Biochemist: Our starting design is a nanobody against the acyl carrier protein of Rhizobium radiobacter.

Target sequence: MNTPDINGAIQNILVEHLYVECKPEDIGLSDSLRADLGVDSLGFVELKEQVEKTFGIVIPDSDFTPDNFATVETVAKLVTKKLGEN

Starting nanobody: QVQLVESGGGLAKPGGSLRLSCVATGTTLSILRAGWYRQAPGKDRELVAEINILGGAKYADSVKGRFTISRDDAKNAVYLQMSDLKSEDTAVYYCNIYVLPVRGGRIVGEDYWGQGTRVTVSS

Predicted structure:
């Protein structure tokens, strides 16, 4: 499994689509998306949509939760879970 | 820039075995899922086997118990071990890999298809 590749893709989304003001590689995997990176409610909707598009997955409302979208690491775990479903 | 190289097809007798290989080359990439499809003359392309990022596999009913899909991420390779071959397995087999190229400014998962490898099963 290529977890660093998934992390990198999420970091790129945060910079390129959510306009987080740093280099993607400088985003810590455990940084709080809300508190440390300033992602707001509209930003979380955009993040969900860009993650779905990038990885070709569906994130149902039941998975669109504060815990799952807390950090790059937790989003990457959710992505891996969704990619692992047949 | 991503290229799929398929190999391992050919002629087999009923009851025989073949192993198909698909190797993805190009830029740095992650295989998010992969599969084998086949198309017999005059028929639609159909899913044969699919393997997800965690190694879980799904098979068409017609090949369950006879075919095994696997992946080797170190080689960016996907394999289809075909055993107990039957005449109805005759088709062109296509590798399909959904990949995330992890370099460059735009990151979008994309499907790539091989050129096809022919499998012929006949007496």
């Amino acid at each position: 499994m290529n977890t660093p590749d998934i992390n990198g893709a999420i970091q790129n989304i945060l910079v390129e689509h959510l306009y987080v003001e740093c280099k993607p590689e400088d985003i810590g995997l455990s940084d709080s998306l809300r508190a440390d990176l300033g992602v707001d409610s509209l930003g979380f909707v955009e993040l969900k949509e860009q993650v779905e598009k990038t990885f070709g997955i569906v994130i149902p409302d039941s998975d669109f939760t504060p815990d799952n979208f807390a950090t790059v690491e937790t989003v990457a775990k959710l992505v891996t879970k969704k990619l692992g479903e047949n | 820039q991503v290229q799929l190289v398929e190999s391992g097809g050919g002629l087999a007798k009923p009851g025989g075995s073949l192993r198909l290989s698909c190797v993805a080359t190009g830029t740095t990439l992650s295989i998010l899922r992969a599969g084998w499809y086949r198309q017999a003359p005059g028929k639609d392309r159909e899913l044969v086997a699919e393997i997800n990022i965690l190694g879980g596999a799904k098979y068409a009913d017609s090949v369950k118990g006879r075919f095994t899909i696997s992946r080797d991420d170190a080689k960016n390779a996907v394999y289809l071990q075909m055993s107990d071959l039957k005449s109805e397995d005759t088709a062109v087999y296509y590798c399909n890999i959904y990949v995330l190229p992890v370099r460059g400014g735009r990151i979008v998962g994309e499907d790539y298809w091989g050129q096809g490898t022919r499998v012929t099963v006949s007496s």

How does it sit?

Structural biologist: All three CDRs touch the target. Numbering each chain sequentially, nanobody Ser30 hydrogen-bonds to target Asp5, and Leu32 rests on target Phe55 and Leu83. In CDR2, Asn52, Ile53, Leu54 and Lys58 cover the target's C-terminal Leu83, Gly84 and Asn86. In CDR3, Tyr98, Leu100 and Gly109 meet target Thr54 through Gly56, while Ile107 lies against target Ala9. All structures and binding effects here are computed and would need experiments to confirm them.

Biochemist: What happens in the first trial, serine 30 to arginine in CDR1?

Structural biologist: Predicted affinity decreases. Serine donates a hydrogen bond to target Asp5, and although arginine could in principle pair with that acid, the variant has no reliable pose. The long side chain may not fit.

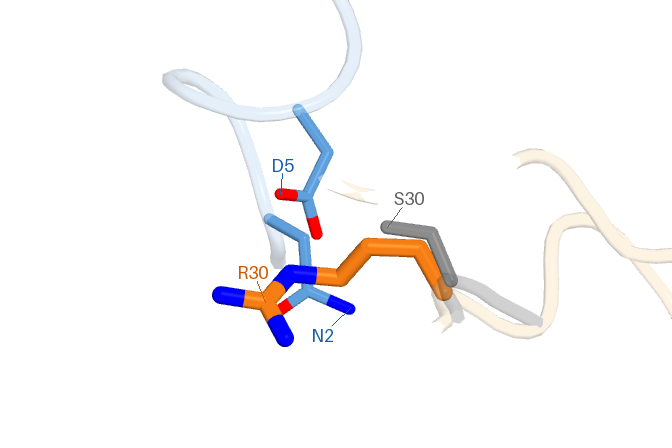
Serine 30 to arginine is overlaid on the earlier pose near target Asn2 and Asp5, with the old side chain gray, the new one orange and target residues blue. These views use one predicted model apiece and draw its polar contacts as dashes; a bond that most other predictions lack is treated as absent in the text.

Biochemist: And asparagine 52 to phenylalanine, in CDR2?

Structural biologist: It underperforms in silico. The asparagine hydrogen-bonds to target Asn86 and the backbone of Gly84. A phenyl ring can make neither bond, which may be why the complex cannot be placed with confidence.

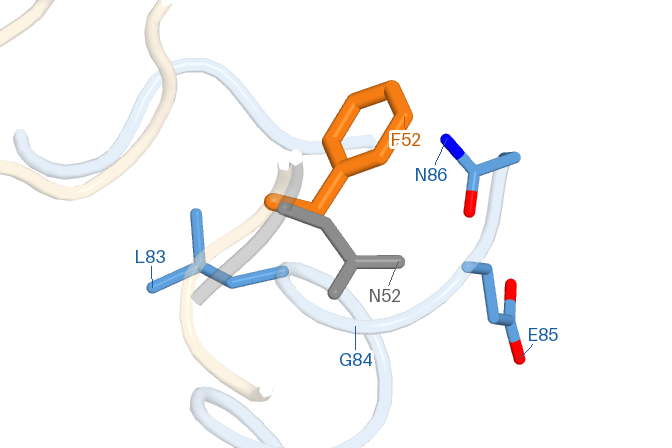
Asparagine 52 to phenylalanine is overlaid on the earlier pose beside target Leu83 through Asn86.

Biochemist: What about tyrosine 98 to histidine, in CDR3?

Structural biologist: The predicted effect is positive, and this becomes the working design. Histidine keeps tyrosine's packing on target Phe55 and Gly56 and its hydrogen bond to the Gly56 backbone, then adds one to the Thr54 backbone. A compact ring with two nitrogens seems suited to the exposed backbone at this helix end. Elsewhere, nanobody Gly109 loses its backbone bond to Thr54, while Ile53 gains one to target Leu83 and Ser30 bonds to target Asn2.

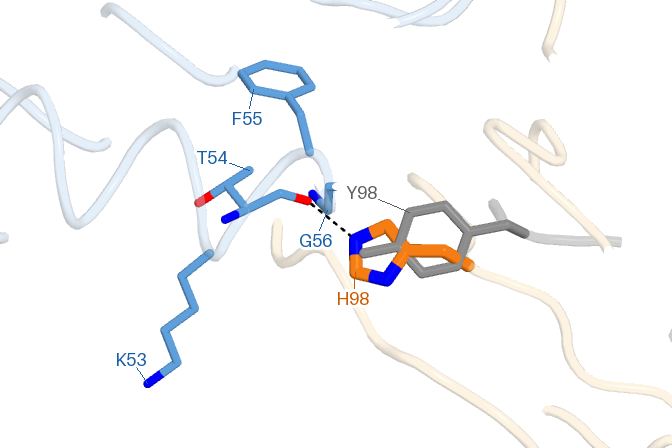
Tyrosine 98 to histidine is shown with target Lys53 through Gly56.

Biochemist: With His98 in place, how does leucine 32 to phenylalanine fare?

Structural biologist: Predicted affinity decreases sharply. This CDR1 leucine nestles among target Pro4, Phe55 and Leu83. Phenylalanine is also hydrophobic, but it yields no dependable pose, so shape probably matters as well as greasiness.

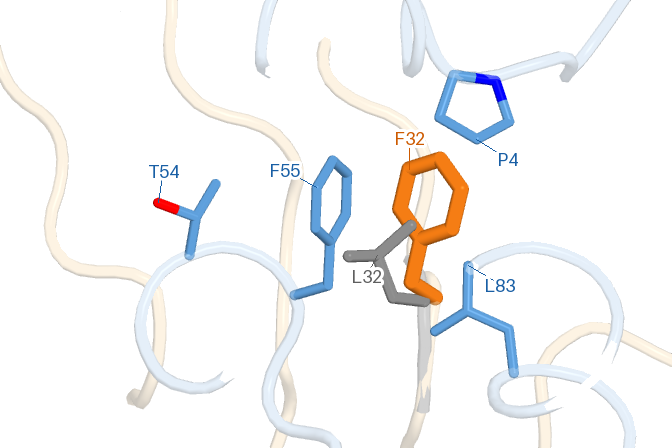
Leucine 32 to phenylalanine is overlaid on the earlier pose among target Pro4, Phe55 and Leu83.

Biochemist: What does serine 30 to asparagine do?

Structural biologist: It is computed to be strongly unfavorable. In the working design, serine touches target Pro4 and hydrogen-bonds to the Asn2 backbone. Asparagine can make hydrogen bonds too, yet its pose is uncertain. As with arginine, I suspect a lack of room.

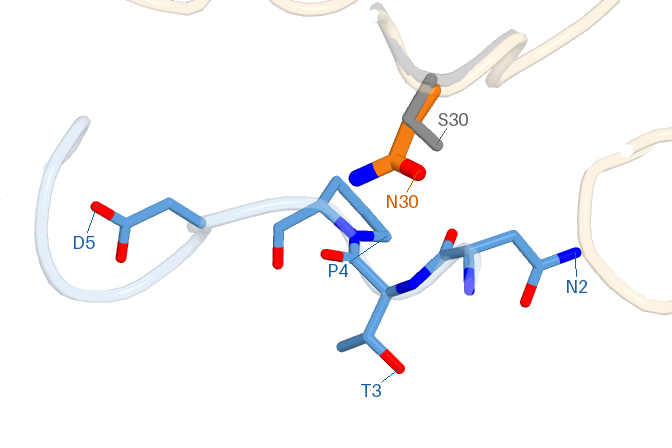
Serine 30 to asparagine is overlaid on the earlier pose by target Asn2 through Asp5.

Biochemist: How about isoleucine 53 to methionine, in CDR2?

Structural biologist: That underperforms in silico. Isoleucine packs against target Pro4 and Leu83, and its backbone bonds to that of Leu83. Methionine leaves the placement in doubt, perhaps because a flexible, unbranched chain fills the space less snugly.

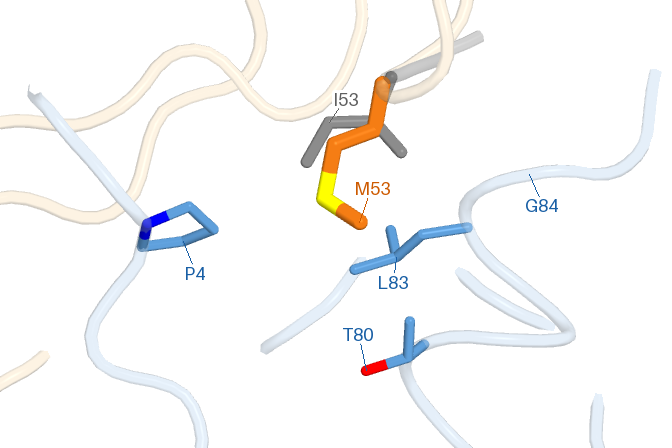
Isoleucine 53 to methionine is shown with target Pro4, Thr80, Leu83 and Gly84.

Biochemist: And asparagine 52 to threonine?

Structural biologist: The predicted effect is strongly negative. Asparagine both packs against and hydrogen-bonds to target Gly84 and Asn86, whereas threonine gives no trustworthy pose. Being polar is apparently not enough, and a shorter side chain may not span both partners.

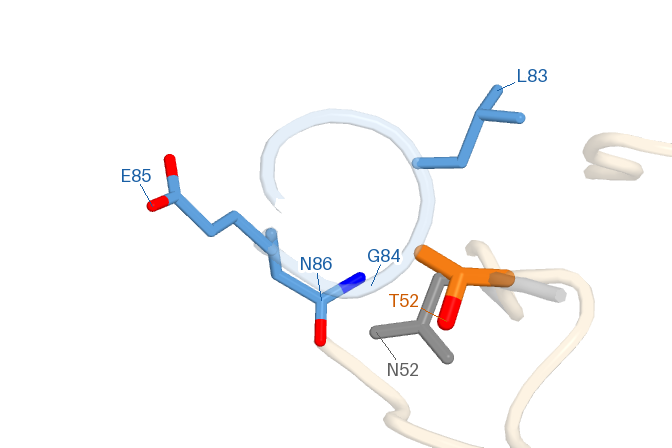
Asparagine 52 to threonine is overlaid on the earlier pose next to target Gly84 and Asn86.

Biochemist: What comes of glycine 56 to serine, in the nanobody's CDR2?

Structural biologist: Predicted affinity is essentially unchanged, so the working design keeps glycine. Glycine only grazes target Asn86, and serine forms a hydrogen bond with it. However, nanobody Ile53 loses its backbone bond to target Leu83, and the two changes may offset each other.

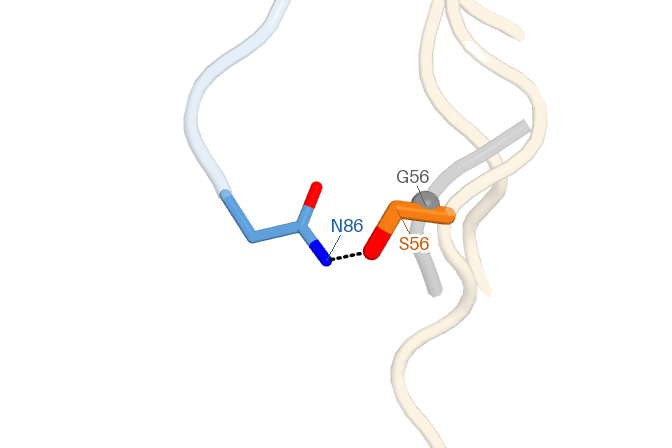
Glycine 56 to serine on the nanobody is shown with target Asn86.

Biochemist: What about isoleucine 53 to valine?

Structural biologist: It underperforms badly in silico, with no convincing pose. Valine keeps the branching but is a carbon shorter, so it may not bridge target Pro4 and Leu83 as isoleucine does. Together with methionine, this suggests that both length and shape count.

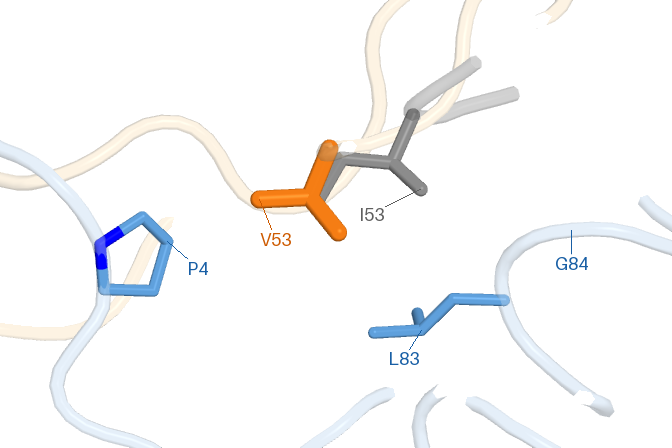
Isoleucine 53 to valine is shown with target Pro4, Leu83 and Gly84.

Biochemist: And serine 30 to valine?

Structural biologist: Predicted affinity decreases steeply. Valine lacks the hydroxyl for bonding to the target's Asn2 backbone and brings a branched group close to Pro4, and no firm pose emerges. Arginine, asparagine and valine are all larger than serine, which points to a tight spot.

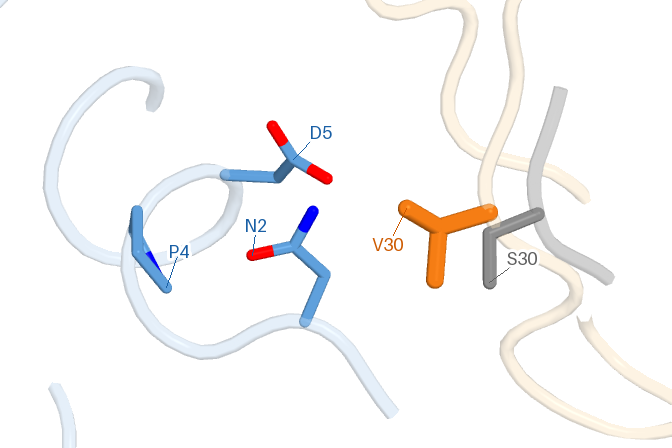
Serine 30 to valine is overlaid on the earlier pose near target Asn2, Pro4 and Asp5.

Biochemist: How does proline 101 to phenylalanine do, in CDR3?

Structural biologist: Predicted affinity increases markedly, and the mutation joins His98 in the working design. Proline just brushes target Asp5, and phenylalanine makes no lasting target contact, so its own contacts do not explain the gain. Nanobody Leu29 and Leu100 now pack on Asp5, and Ile53 on target Met1. Meanwhile, nanobody Ser30 and Leu32 lose touch with target Pro4, and Ser30 loses its bond to Asn2. Removing proline's backbone constraint may let the loop settle differently.

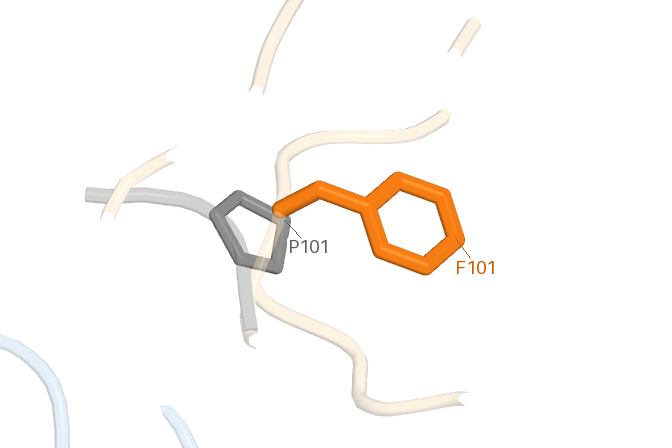
Proline 101 to phenylalanine is shown with no target residue close enough to draw.

Biochemist: On that background, what about asparagine 52 to histidine?

Structural biologist: It is computed to be highly unfavorable, and the pose is unresolved. Histidine can donate and accept hydrogen bonds, but its ring may not reproduce asparagine's bonds to target Gly84 and Asn86. Given phenylalanine and threonine too, the site seems to need the amide's particular geometry.

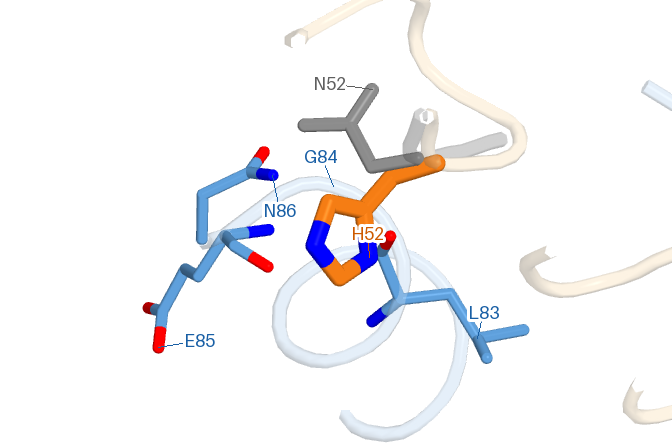
Asparagine 52 to histidine is overlaid on the earlier pose alongside target Leu83 through Asn86.

Biochemist: And isoleucine 107 to proline, in CDR3?

Structural biologist: This outperforms the working design in silico and is carried forward. Proline keeps isoleucine's packing on target Asp5, Gly8 and Ala9, though a backbone hydrogen bond to Asn12 goes. Nanobody His98 adds a bond to the target's Lys53 backbone, and Leu32 and Ile53 pack on target Pro4, while Leu29 leaves target Asp5 and Leu100 leaves target Ile6. The ring plausibly stiffens the loop while lying well against the helix's small residues.

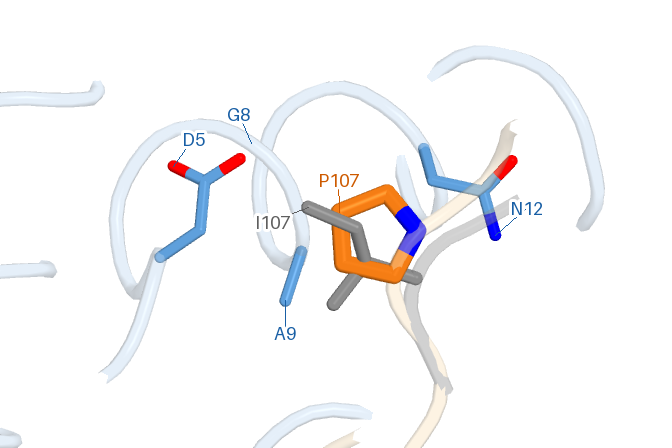
Isoleucine 107 to proline is shown with target Asp5, Gly8, Ala9 and Asn12.

Biochemist: Next door, what does arginine 106 to leucine do?

Structural biologist: The predicted effect is negative. Arginine forms a salt bridge with target Glu16, hydrogen-bonds to Asn12 and packs on Asn12 and Pro24. Leucine keeps only the Asn12 packing. Nanobody Pro107 gains a backbone bond to Asn12 but slips off target Asp5. Losing the charge and reach is the likely cost.

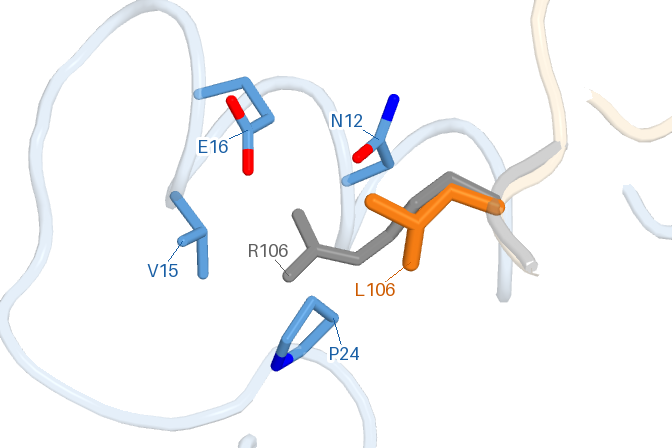
Arginine 106 to leucine is shown with target Asn12, Glu16 and Pro24.

Biochemist: What about arginine 33 to glycine, in CDR1?

Structural biologist: Predicted affinity decreases greatly. Arginine hydrogen-bonds to the backbone of target Gly56, while glycine has no stable target contact. Nanobody His98 also loses its bonds to target Lys53 and Thr54, so the arginine may help position it. New packing by nanobody Arg106 on target His17, and by Pro107 on target Asn12 and Thr54, does not appear to compensate.

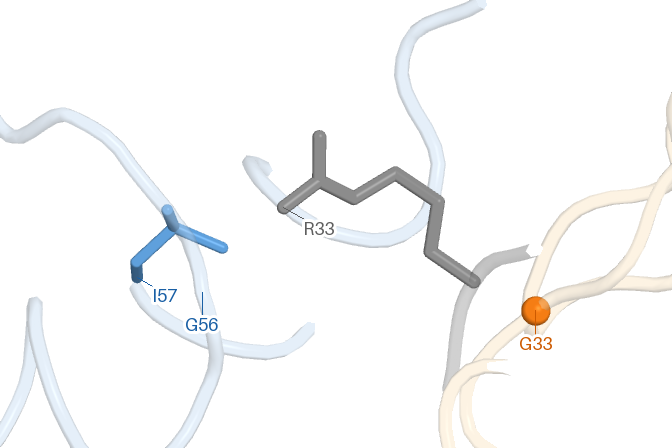
Arginine 33 to glycine is shown with target Gly56 and Ile57.

Biochemist: And leucine 32 to proline?

Structural biologist: It is computed to be very unfavorable, with no credible pose. Proline probably cannot fill leucine's place among target Pro4, Phe55 and Leu83, and it may distort CDR1. Like phenylalanine, it suggests that this patch is selective about shape.

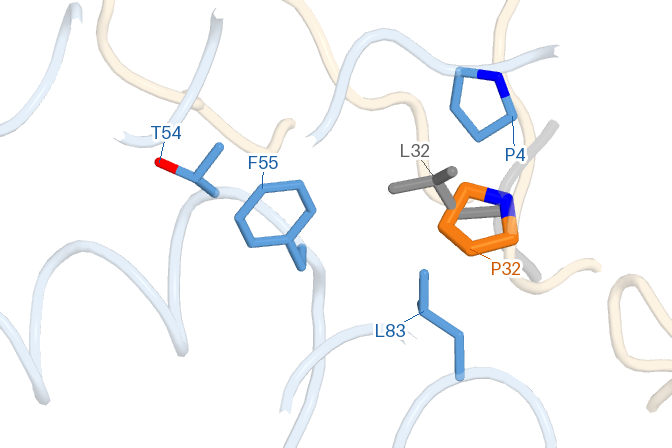
Leucine 32 to proline is overlaid on the earlier pose amid target Pro4, Phe55 and Leu83.

Biochemist: What happens with glycine 109 to alanine, in CDR3?

Structural biologist: It underperforms by a wide margin in silico. Glycine skims target Lys53 and Thr54, and alanine skims only Thr54, but the whole pose shifts. Nanobody Leu32 and Ile53 come off target Pro4, and His98 loses its bond to target Lys53. Instead, nanobody Thr28, Ser30 and Leu54 meet target Thr3, Pro4 and Thr80, respectively. The added methyl may crowd the interface or restrict a backbone conformation that glycine allows.

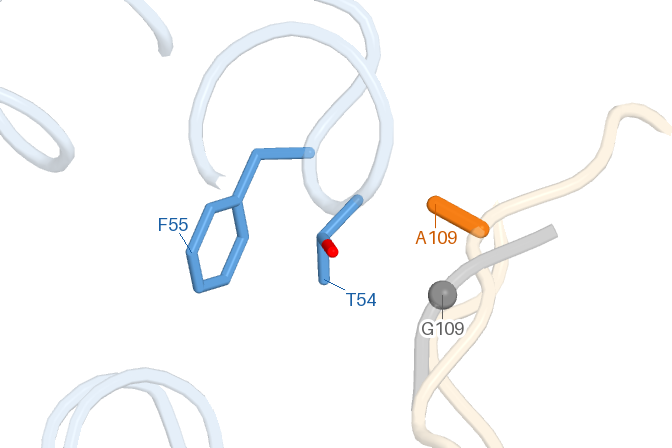
Glycine 109 to alanine is shown with target Thr54 and Phe55.

Biochemist: So which design is best overall?

Structural biologist: The one combining tyrosine 98 to histidine, proline 101 to phenylalanine and isoleucine 107 to proline, all in CDR3. It far outperforms the start in silico, and its interface is modelled with confidence.

Final nanobody: QVQLVESGGGLAKPGGSLRLSCVATGTTLSILRAGWYRQAPGKDRELVAEINILGGAKYADSVKGRFTISRDDAKNAVYLQMSDLKSEDTAVYYCNIHVLFVRGGRPVGEDYWGQGTRVTVSS

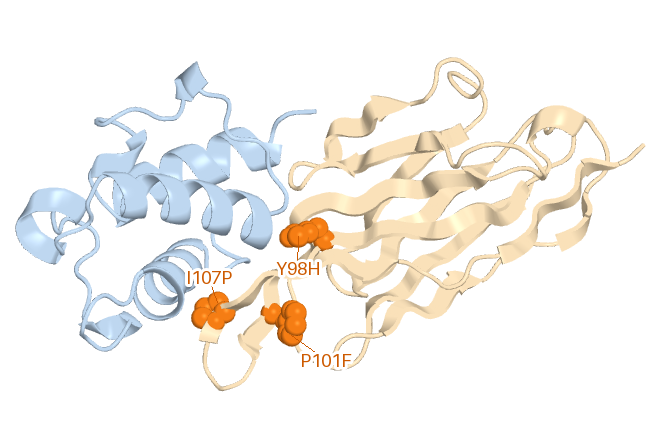
The final complex is shown with the target pale blue, the nanobody pale orange and the side chains that differ from the start as orange spheres.

Biochemist: What does this target want from a binder?

Structural biologist: The predictions favor closely fitted aliphatic side chains on the target's Pro4, Phe55 and Leu83 patch, supplied by nanobody Leu32, Ile53 and Leu100. Around it they favor well-placed polar groups: Asn52 for target Gly84 and Asn86, His98 and Arg33 for the backbone around target Lys53 through Gly56, and Arg106 for target Asn12 and Glu16. In CDR3, they prefer proline at 107, against target Gly8 and Ala9, and phenylalanine over proline at 101, probably for an indirect reason.

They argue against enlarging nanobody Ser30 or Gly109, reshaping Leu32 or Ile53, replacing the Asn52 amide, or giving up the arginine at 33 or 106. An extra hydrogen bond at the rim, as with nanobody Ser56, need not raise predicted affinity.